The target was an RNase H type-1 domain-containing protein from Acereae, possibly a single domain of it.

Target sequence: MADLKNCSIAWNPPAQEWIKLNVDGSRNPVLGTIAAGGVIRDHRKKWLSGFALNKGTDSVNEAEVWGIFEGLKLVWKEGHKKVVVESDSQNVVLLLTKTSSINHPLLSIIQACKDMIACDWSCHILHAYRETNRVDDGLACLGHSLDLGITIFKGPPSQIIGVLEDDFKGTSFARRVPIL

Starting nanobody, numbered sequentially rather than by an antibody scheme: QVQLVESGGGSVQAGGSLRLSCAASGSTNKIAAYGWFRQAPGKEREGVAALSIPYGTTYYANSVKGRFTVSLDNAKNTVYLQMNSLKPEDTALYYCAALLVFPDDYLNPEEYDYWGQGTQVTVSA

Predicted starting complex, target first:
């Protein structure tokens, strides 16, 4: 049996002057719909804005990229100049941070995200473990039951209060990784 | 592009302190992290300390932990390395580096895109 170590992970706020945008996608296999959700919080762990996006019956592979695009537009509209974006999809993070693009039907929304990232601001994209991405997961799940398109939340909806409080308290999760 | 200029090196007796500075210019709003590296004669360049810009997280090599502190002055776009309790083993050419995409290892010199010219630190016994 390979030796393993426990790593304690939690959602962490960004540095002062930065905001953190957490984004997740969701697929409802019963309804055949896809949705996305995102939450914007500051260095004091304070909710600034959130959103849910109902995309209807579109491809699952587009949900998280669309969520990032809508989240970046919201951050920009609210006037933030320093943003770190977290996604639990390593594939999406790699697609958005690589210098070369793959010829693929999704290229147009990927390029739109890259264009937003390249604007005159401090914008960085990185991977987060799903255990620390639960507020935006909750918003993504909620998106399936909302009207088509984006819904903006000035305050947190009741469905995600519990996970939001967990993040605020610094609730951590054990994650076992191989010792190398 | 990004330009990095180090200063603050010099000679000091063991147990002394120095503060290195690294002034950044150019596309500094795109920097994800700064790192301090050092190279002694005949040795490979090694990571000393690093700072993640969006998170404010600091990283240190075990050999300097508790003695060195990395910090950033956003207004001046200047990153500092405060070096206390210096040892002769700390003698090296110290480099400032920056990167634009989050690395897997903040202390790995191969992750960094932009480098300064270096500043010499000499610690006498």
């Amino acid at each position: 049996m390979a030796d393993l170590k426990n790593c304690s992970i939690a959602w962490n706020p960004p540095a002062q002057e930065w905001i953190k945008l957490n984004v997740d996608g969701s697929r409802n296999p019963v309804l055949g719909t896809i949705a996305a959700g995102g939450v914007i919080r500051d260095h004091r762990k304070k909710w600034l804005s959130g959103f849910a996006l109902n995309k209807g019956t579109d491809s699952v592979n587009e949900a998280e990229v669309w969520g990032i695009f809508e989240g970046l537009k919201l951050v920009w509209k609210e006037g933030h100049k320093k943003v770190v974006v977290e996604s639990d999809s390593q594939n999406v993070v790699l697609l958005l941070t690589k210098t070369s693009s793959i010829n693929h039907p999704l290229l147009s929304i990927i390029q739109a995200c890259k264009d937003m990232i390249a604007c005159d601001w401090s914008c960085h994209i990185l991977h987060a473990y799903r255990e620390t991405n639960r507020v935006d997961d909750g918003l993504a799940c909620l998106g399936h039951s909302l009207d088509l398109g984006i819904t903006i939340f000035k305050g947190p909806p009741s469905q995600i209060i519990g996970v939001l409080e967990d993040d605020f308290k610094g609730t951590s999760f054990a994650r076992r990784v191989p010792i190398l | 592009q990004v330009q990095l200029v180090e200063s603050g090196g010099g000679s000091v007796q063991a147990g002394g302190s120095l503060r290195l500075s690294c002034a950044a210019s150019g596309s500094t709003n795109k920097i994800a992290a700064y790192g301090w590296f050092r190279q002694a004669p005949g040795k490979e360049r090694e990571g000393v300390a690093a700072l993640s810009i969006p998170y404010g997280t600091t990283y240190y090599a075990n050999s300097v932990k508790g003695r060195f502190t990395v910090s950033l002055d956003n207004a001046k776009n200047t990153v500092y390395l405060q070096m206390n309790s210096l040892k002769p083993e700390d003698t090296a050419l110290y480099y400032c580096a920056a990167l634009l995409v989050f690395p897997d290892d903040y202390l790995n010199p191969e992750e960094y895109d932009y480098w300064g010219q270096g500043t010499q630190v000499t610690v006498s016994a």

Every structure and binding effect described here was predicted by computation, and none was measured.

The first mutant had asparagine in place of the nanobody's Tyr55. This CDR2 tyrosine lay against the target's Lys20, Val84 and Leu126 and hydrogen-bonded to its Glu86. The mutation was predicted to impair binding, and the mutant could not be placed reliably on the target. A short, polar amide probably made a poor cover for the hydrophobic side chains of Val84 and Leu126.

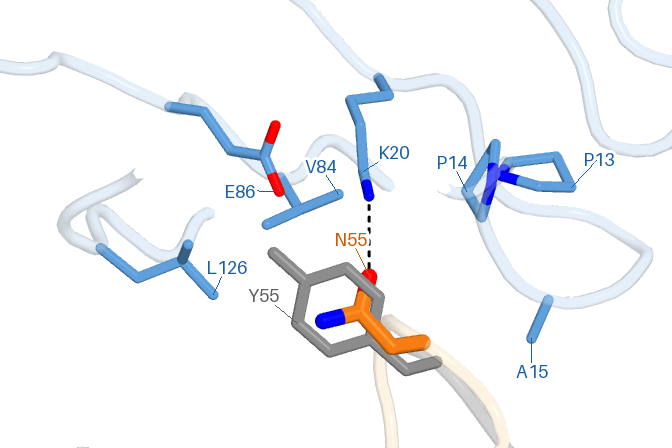
Asparagine in place of Tyr55 near the target's Lys20, Val84, Glu86 and Leu126, with the old side chain in gray, the new one in orange and target residues in blue. Throughout, dashed lines are the polar contacts of just the one model drawn; some don't hold up in repeat predictions, and the text doesn't count them.

Next came histidine in place of Tyr55, putting a smaller ring where the tyrosine met those same four target residues. Predicted binding was reduced, again with no dependable binding mode. A ring alone was evidently not enough, perhaps because imidazole is rather polar for this patch.

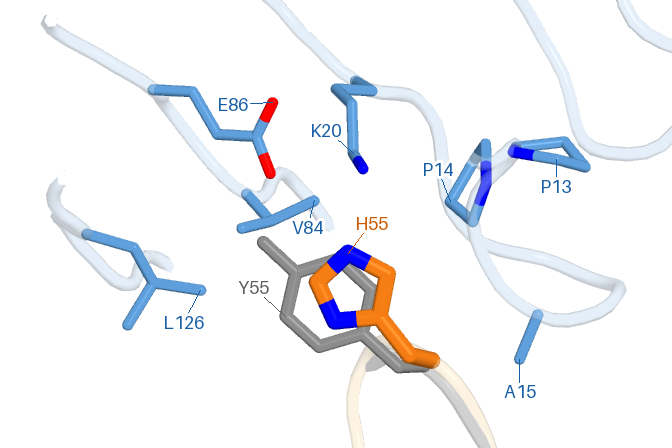
Histidine in place of Tyr55, with the target's Lys20, Val84, Glu86 and Leu126.

A double mutant combined glutamate in place of Tyr55 with phenylalanine in place of Leu100, a CDR3 residue that only grazed the target's His124. It was strongly disfavored by the calculation, and its position on the target was uncertain. A carboxylate beside hydrophobic residues and the acidic Glu86 was a plausible culprit, but the two mutations could not be judged separately.

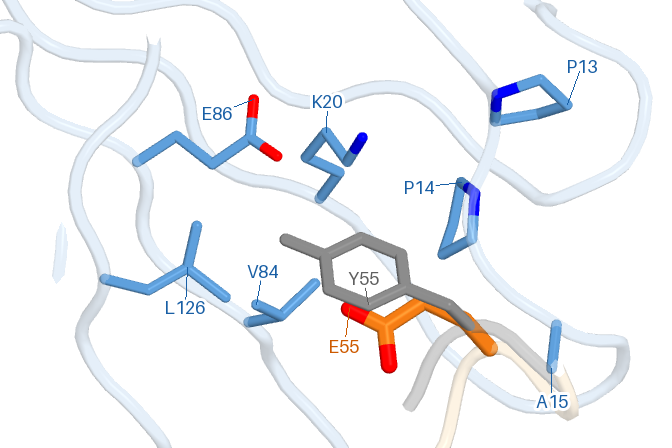
Glutamate in place of Tyr55, overlaid on the earlier design's pose, near the target's Lys20, Val84, Glu86 and Leu126.

Another pair put phenylalanine in place of Ile53 and lysine in place of Pro54, both in CDR2. Ile53 had rested on the target's Trp18, while Pro54 sat against Trp18, Val84 and His124 and shared a backbone hydrogen bond with Ala15. This mutant was predicted to bind far worse and had no well-defined placement. Both new side chains were larger and one was charged, so either could have disturbed a close fit around Trp18.

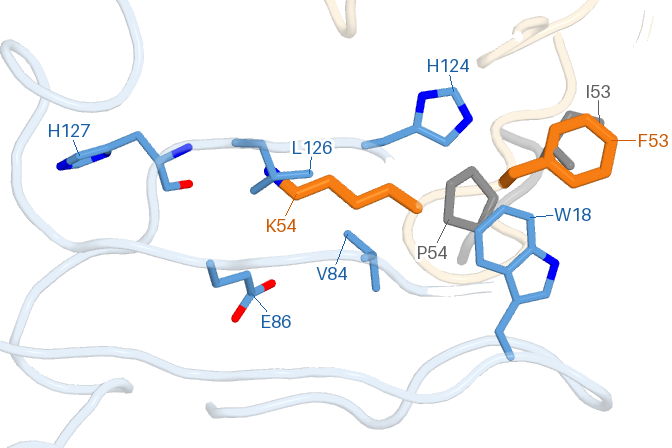
Phenylalanine in place of Ile53 and lysine in place of Pro54, overlaid on the earlier design's pose, near the target's Trp18, Val84 and His124.

Leucine in place of Tyr55 then removed both the ring and the hydroxyl from the residue that touched the target's Lys20, Val84, Glu86 and Leu126. The mutation was predicted to improve binding, and this mutant became the running best. Leu55 kept only the contacts with Val84 and Leu126, and the nanobody's Phe102 gained one with the target's Ile125. Taken with the asparagine and histidine mutants, this suggested that a compact hydrophobic side chain mattered more here than a hydrogen bond to Glu86.

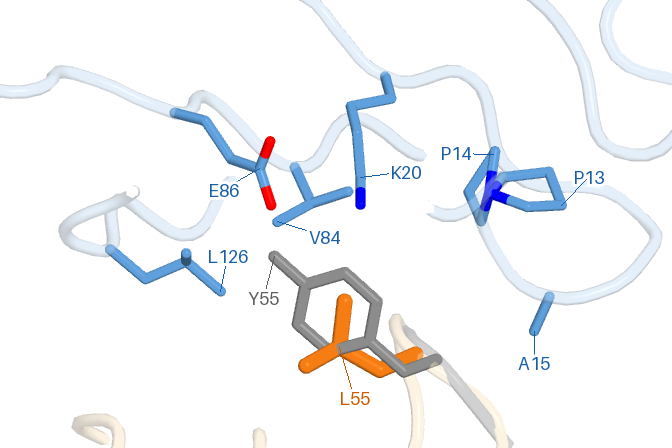
Leucine in place of Tyr55, with the target's Lys20, Val84, Glu86 and Leu126.

On that background, valine was tried in place of Phe102, the CDR3 residue spread across the target's Val84, His124, Ile125 and Leu126. It was predicted to stabilize the complex and was carried forward with Leu55. Val102 touched just His124 and Leu126. The nanobody's Val101 now reached the target's Thr97, while Leu55 lost touch with Val84. The smaller side chain may have let CDR3 settle more comfortably against the target's strands, though the contacts alone did not explain the gain.

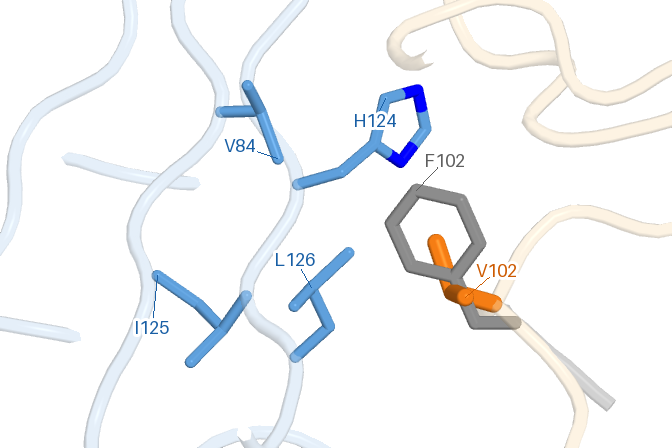
Valine in place of Phe102, beside the target's Val84, His124, Ile125 and Leu126.

Phenylalanine in place of Ile53, the residue resting on the target's Trp18, was then tested by itself. Predicted binding was sharply reduced. Phe53 still met Trp18, but the backbone hydrogen bond from the nanobody's Ile31 to the target's His124 disappeared, as did the contact between Val101 and Thr97. The bulkier ring seemed to have shifted the nanobody, costing contacts in both of the other CDRs.

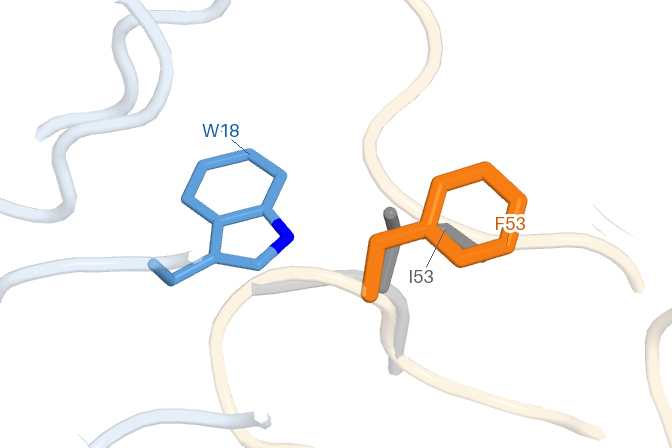
Phenylalanine in place of Ile53, next to the target's Trp18.

In CDR1, glutamine went in place of Ala32, whose methyl group lay against the target's His124. The calculation strongly disfavored this mutant and gave no trustworthy arrangement of the complex. The neighboring Ile31 had bonded to His124 through its backbone, so the chains ran close together here, and there was probably too little room for a long, polar side chain.

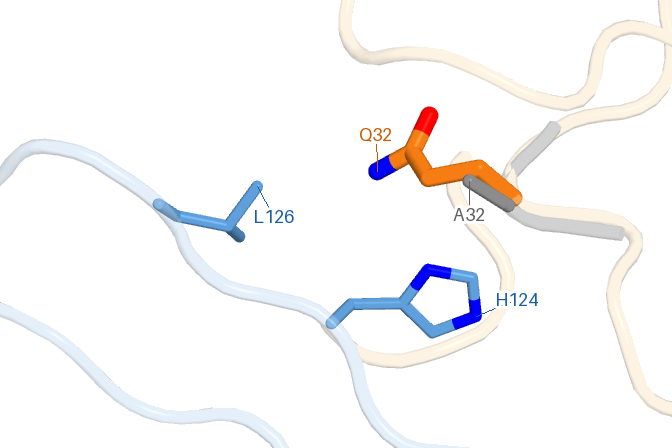
Glutamine in place of Ala32, near the target's His124 and Leu126.

The next mutant carried arginine in place of Leu100, which in the running best made a backbone hydrogen bond to the target's His124. Predicted binding was essentially unchanged, and the leucine stayed. Arg100 made the same bond and added nothing, as might be expected where the main chain supplies the contact.

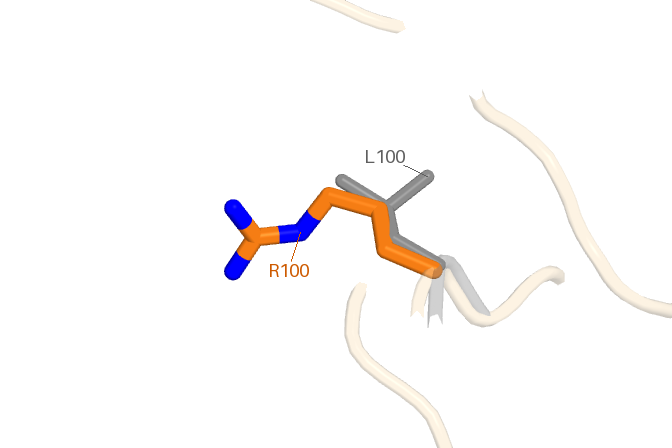
Arginine in place of Leu100, with no target residue near enough to be shown.

Tyrosine in place of Leu55, which by then touched only the target's Leu126, returned the original residue to a nanobody that now had Val102. The reversion was predicted to destabilize the complex. Tyr55 recovered its contacts with Lys20, Val84 and Leu126 and its hydrogen bond to Glu86, yet leucine was preferred in this background too. More contacts did not mean better predicted binding, possibly because the ring's bulk or the partial burial of Lys20 and Glu86 carried a cost.

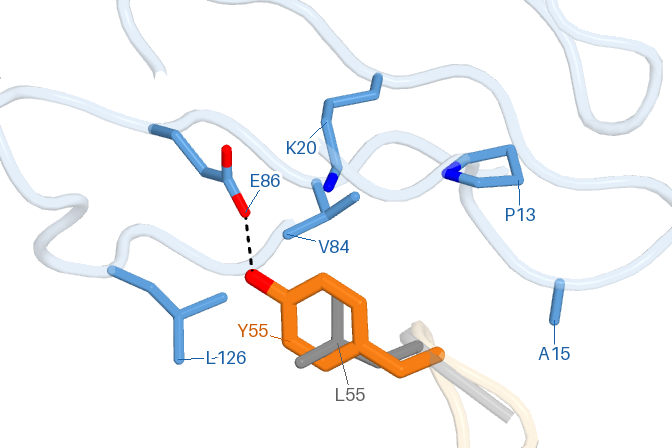
Tyrosine in place of Leu55, with the target's Lys20, Val84, Glu86 and Leu126.

Two adjacent mutations followed, leucine in place of Pro54 and glutamine in place of Leu55. The proline had contacted the target's Ala15, Trp18, Val84 and His124, and Leu55 had leaned on Leu126. Together they were predicted to impair binding severely. Leu54 kept the proline's contacts and also reached Leu126, whereas Gln55 merely brushed Ala15, Lys20 and Glu86. Elsewhere, Ile31 and Ala32 both lost their hold on the target's His124, and Val101 left Thr97. Extra bulk at 54 may have pried the interface open, and a polar residue at 55 fitted the earlier pattern, but neither mutation was isolated.

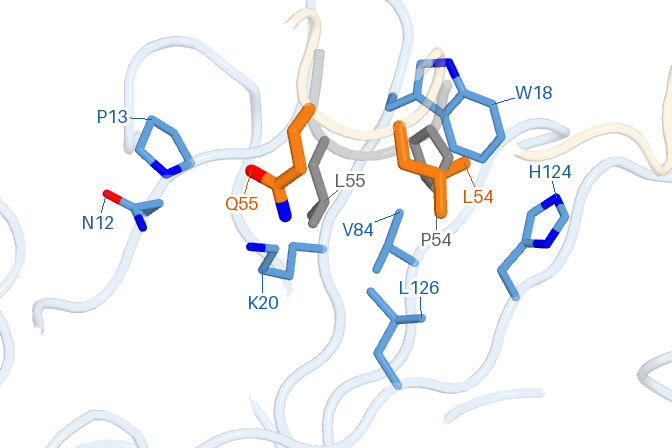
Leucine in place of Pro54 and glutamine in place of Leu55, near the target's Trp18, Lys20, Val84, His124 and Leu126.

Valine was then put in place of Asn29, a CDR1 residue that hydrogen-bonded to the target's Asp120 and made a backbone hydrogen bond with Ser122. This mutant was predicted to bind worse. Val29 retained the backbone bond and rested against Ser122, but had no polar group to offer Asp120. That lost hydrogen bond was the likely cause.

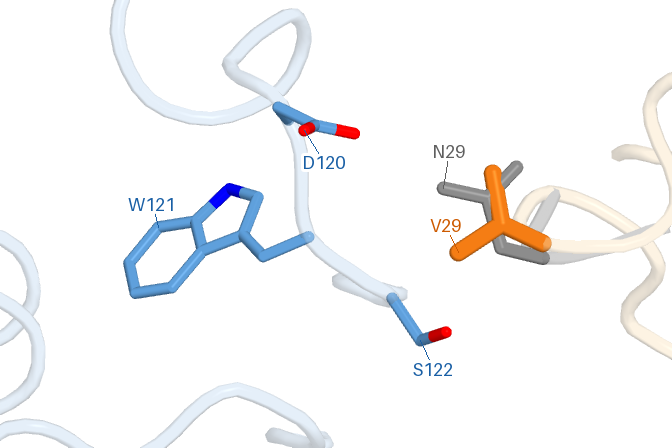
Valine in place of Asn29, beside the target's Asp120, Trp121 and Ser122.

Aspartate in place of Pro54 altered the residue nestled among the target's Trp18, Val84 and His124 and backbone-bonded to Ala15. Predicted binding was greatly reduced, and no reliable docked structure emerged. A carboxylate in this largely nonpolar spot would probably have had to shed water with little in return.

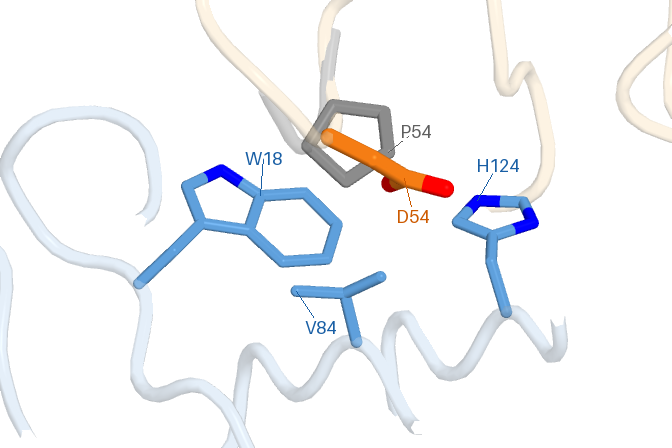
Aspartate in place of Pro54, overlaid on the earlier design's pose, with the target's Trp18, Val84 and His124.

Tyrosine in place of Pro54 presented an aromatic ring to those same neighbors. It was predicted to destabilize the complex substantially, and the nanobody's placement was again uncertain. Since this side chain was uncharged, limited space seemed to be a constraint as well, in keeping with the double mutants that had lysine or leucine here.

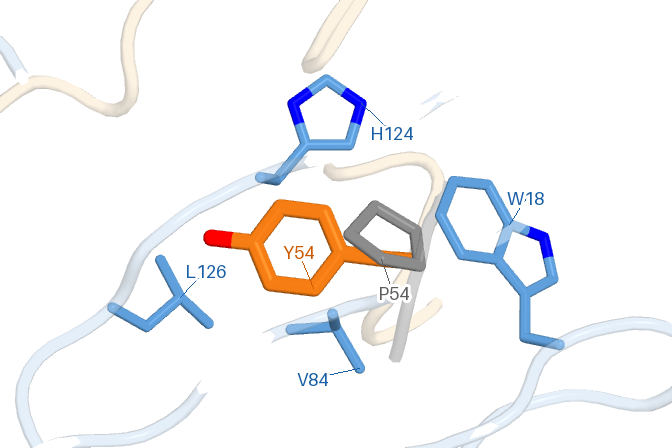
Tyrosine in place of Pro54, near the target's Trp18, Val84, His124 and Leu126.

Back in CDR3, histidine went in place of Leu100, whose backbone bonded to the target's His124. The calculation neither favored nor disfavored it, so the running best stood. His100 preserved the bond just as arginine had, further suggesting that this side chain contributed little to the interface.

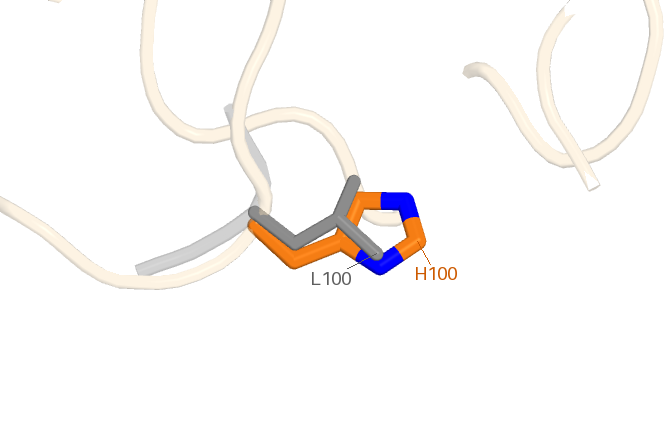
Histidine in place of Leu100, with no target residue close enough to appear.

A further mutant paired asparagine in place of Ser52 with arginine in place of Val101. Ser52, in CDR2, had no consistent contact with the target, and Val101 lay against its Thr97. The pair was favored by the calculation, and both mutations joined the running best. Asn52 lightly touched the target's Leu126, and Leu55 regained its contact with Val84. Arg101 sat near the target's Lys98, where two positive charges would ordinarily repel. Slightly better seating of CDR2 was one possibility, but the contacts offered no clear explanation, and neither mutation could be credited alone.

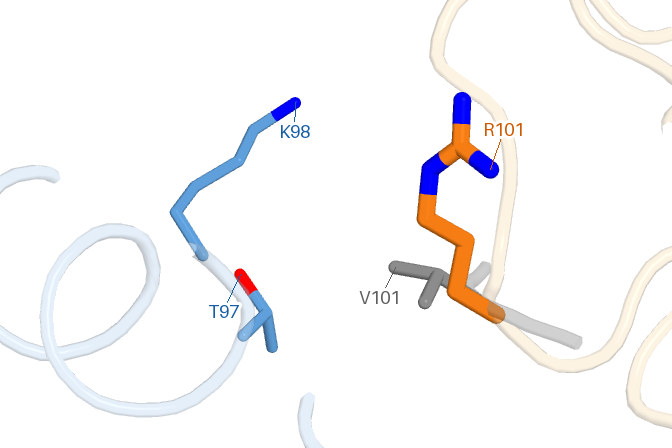
Arginine in place of Val101, near the target's Thr97 and Lys98.

Lysine in place of Arg101 kept a positive charge on the residue that neighbored the target's Lys98. Predicted binding stayed about the same, and arginine was retained. Lys101 made no lasting contact with the target, which suggested that nothing specific to arginine was needed there.

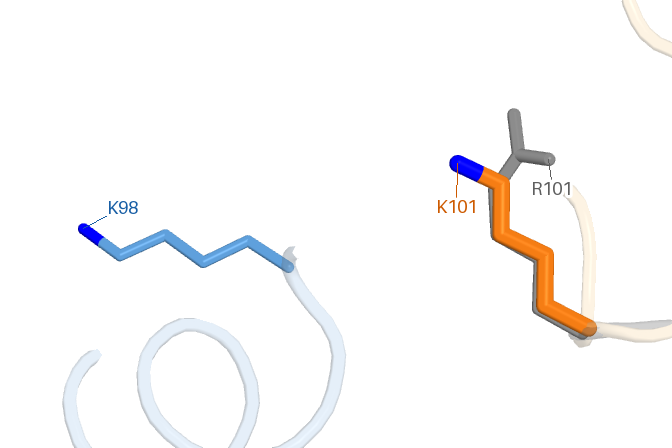
Lysine in place of Arg101, with the target's Lys98.

Glycine in place of Pro54 removed the ring that fitted against the target's Trp18, Val84 and His124, at the residue backbone-bonded to Ala15. The mutant was predicted to bind about as well as the running best, which kept its proline. Gly54 lost all the side-chain packing but held on to the Ala15 bond. Staying small therefore appeared to matter more at this position than the proline's own contacts.

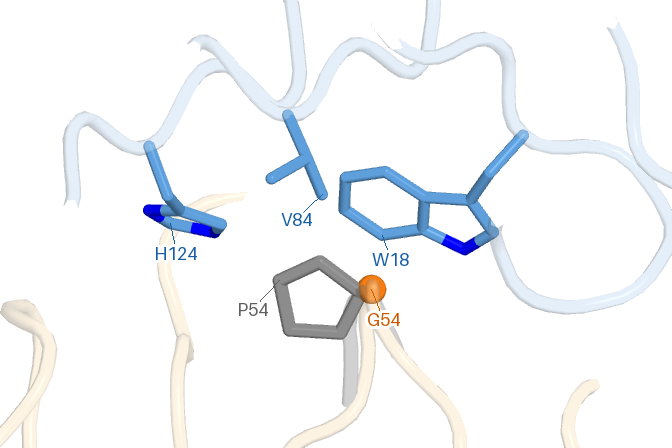
Glycine in place of Pro54, with the target's Trp18, Val84 and His124.

The best design overall had asparagine in place of Ser52, leucine in place of Tyr55, arginine in place of Val101 and valine in place of Phe102. It was predicted to bind far better than the starting nanobody, and its interface was modelled with confidence.

Final sequence: QVQLVESGGGSVQAGGSLRLSCAASGSTNKIAAYGWFRQAPGKEREGVAALNIPLGTTYYANSVKGRFTVSLDNAKNTVYLQMNSLKPEDTALYYCAALLRVPDDYLNPEEYDYWGQGTQVTVSA

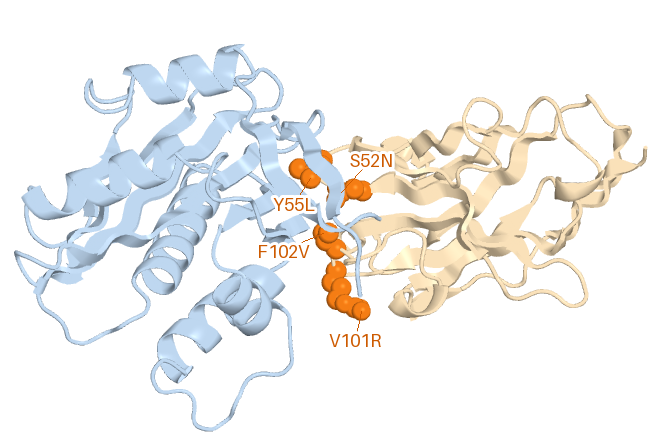
The whole final complex, with the target in pale blue, the nanobody in pale orange and the side chains that differ from the start as orange spheres.

For this target, the predictions favored compact side chains over the strand residues Val84, His124 and Leu126 and the nearby Trp18. On the nanobody, that meant leucine at 55, valine rather than phenylalanine at 102, isoleucine rather than phenylalanine at 53, alanine at 32, and proline or glycine at 54. They also favored asparagine at 29, hydrogen-bonded to the target's Asp120. Bonds involving the backbone completed the modelled interface, from the nanobody's Asn29 to Ser122, Ile31 to His124 and Pro54 to Ala15, and from Lys30, which was never varied, to the main chain of Ile117, Cys119 and Trp121. Position 100 tolerated arginine or histidine, and Asn52 was favored together with Arg101, for which lysine served about equally. The changes to avoid, according to the predictions, were added bulk at 32, 53 or 54, charge at 54, polar or aromatic residues at 55, and loss of the polar side chain at 29.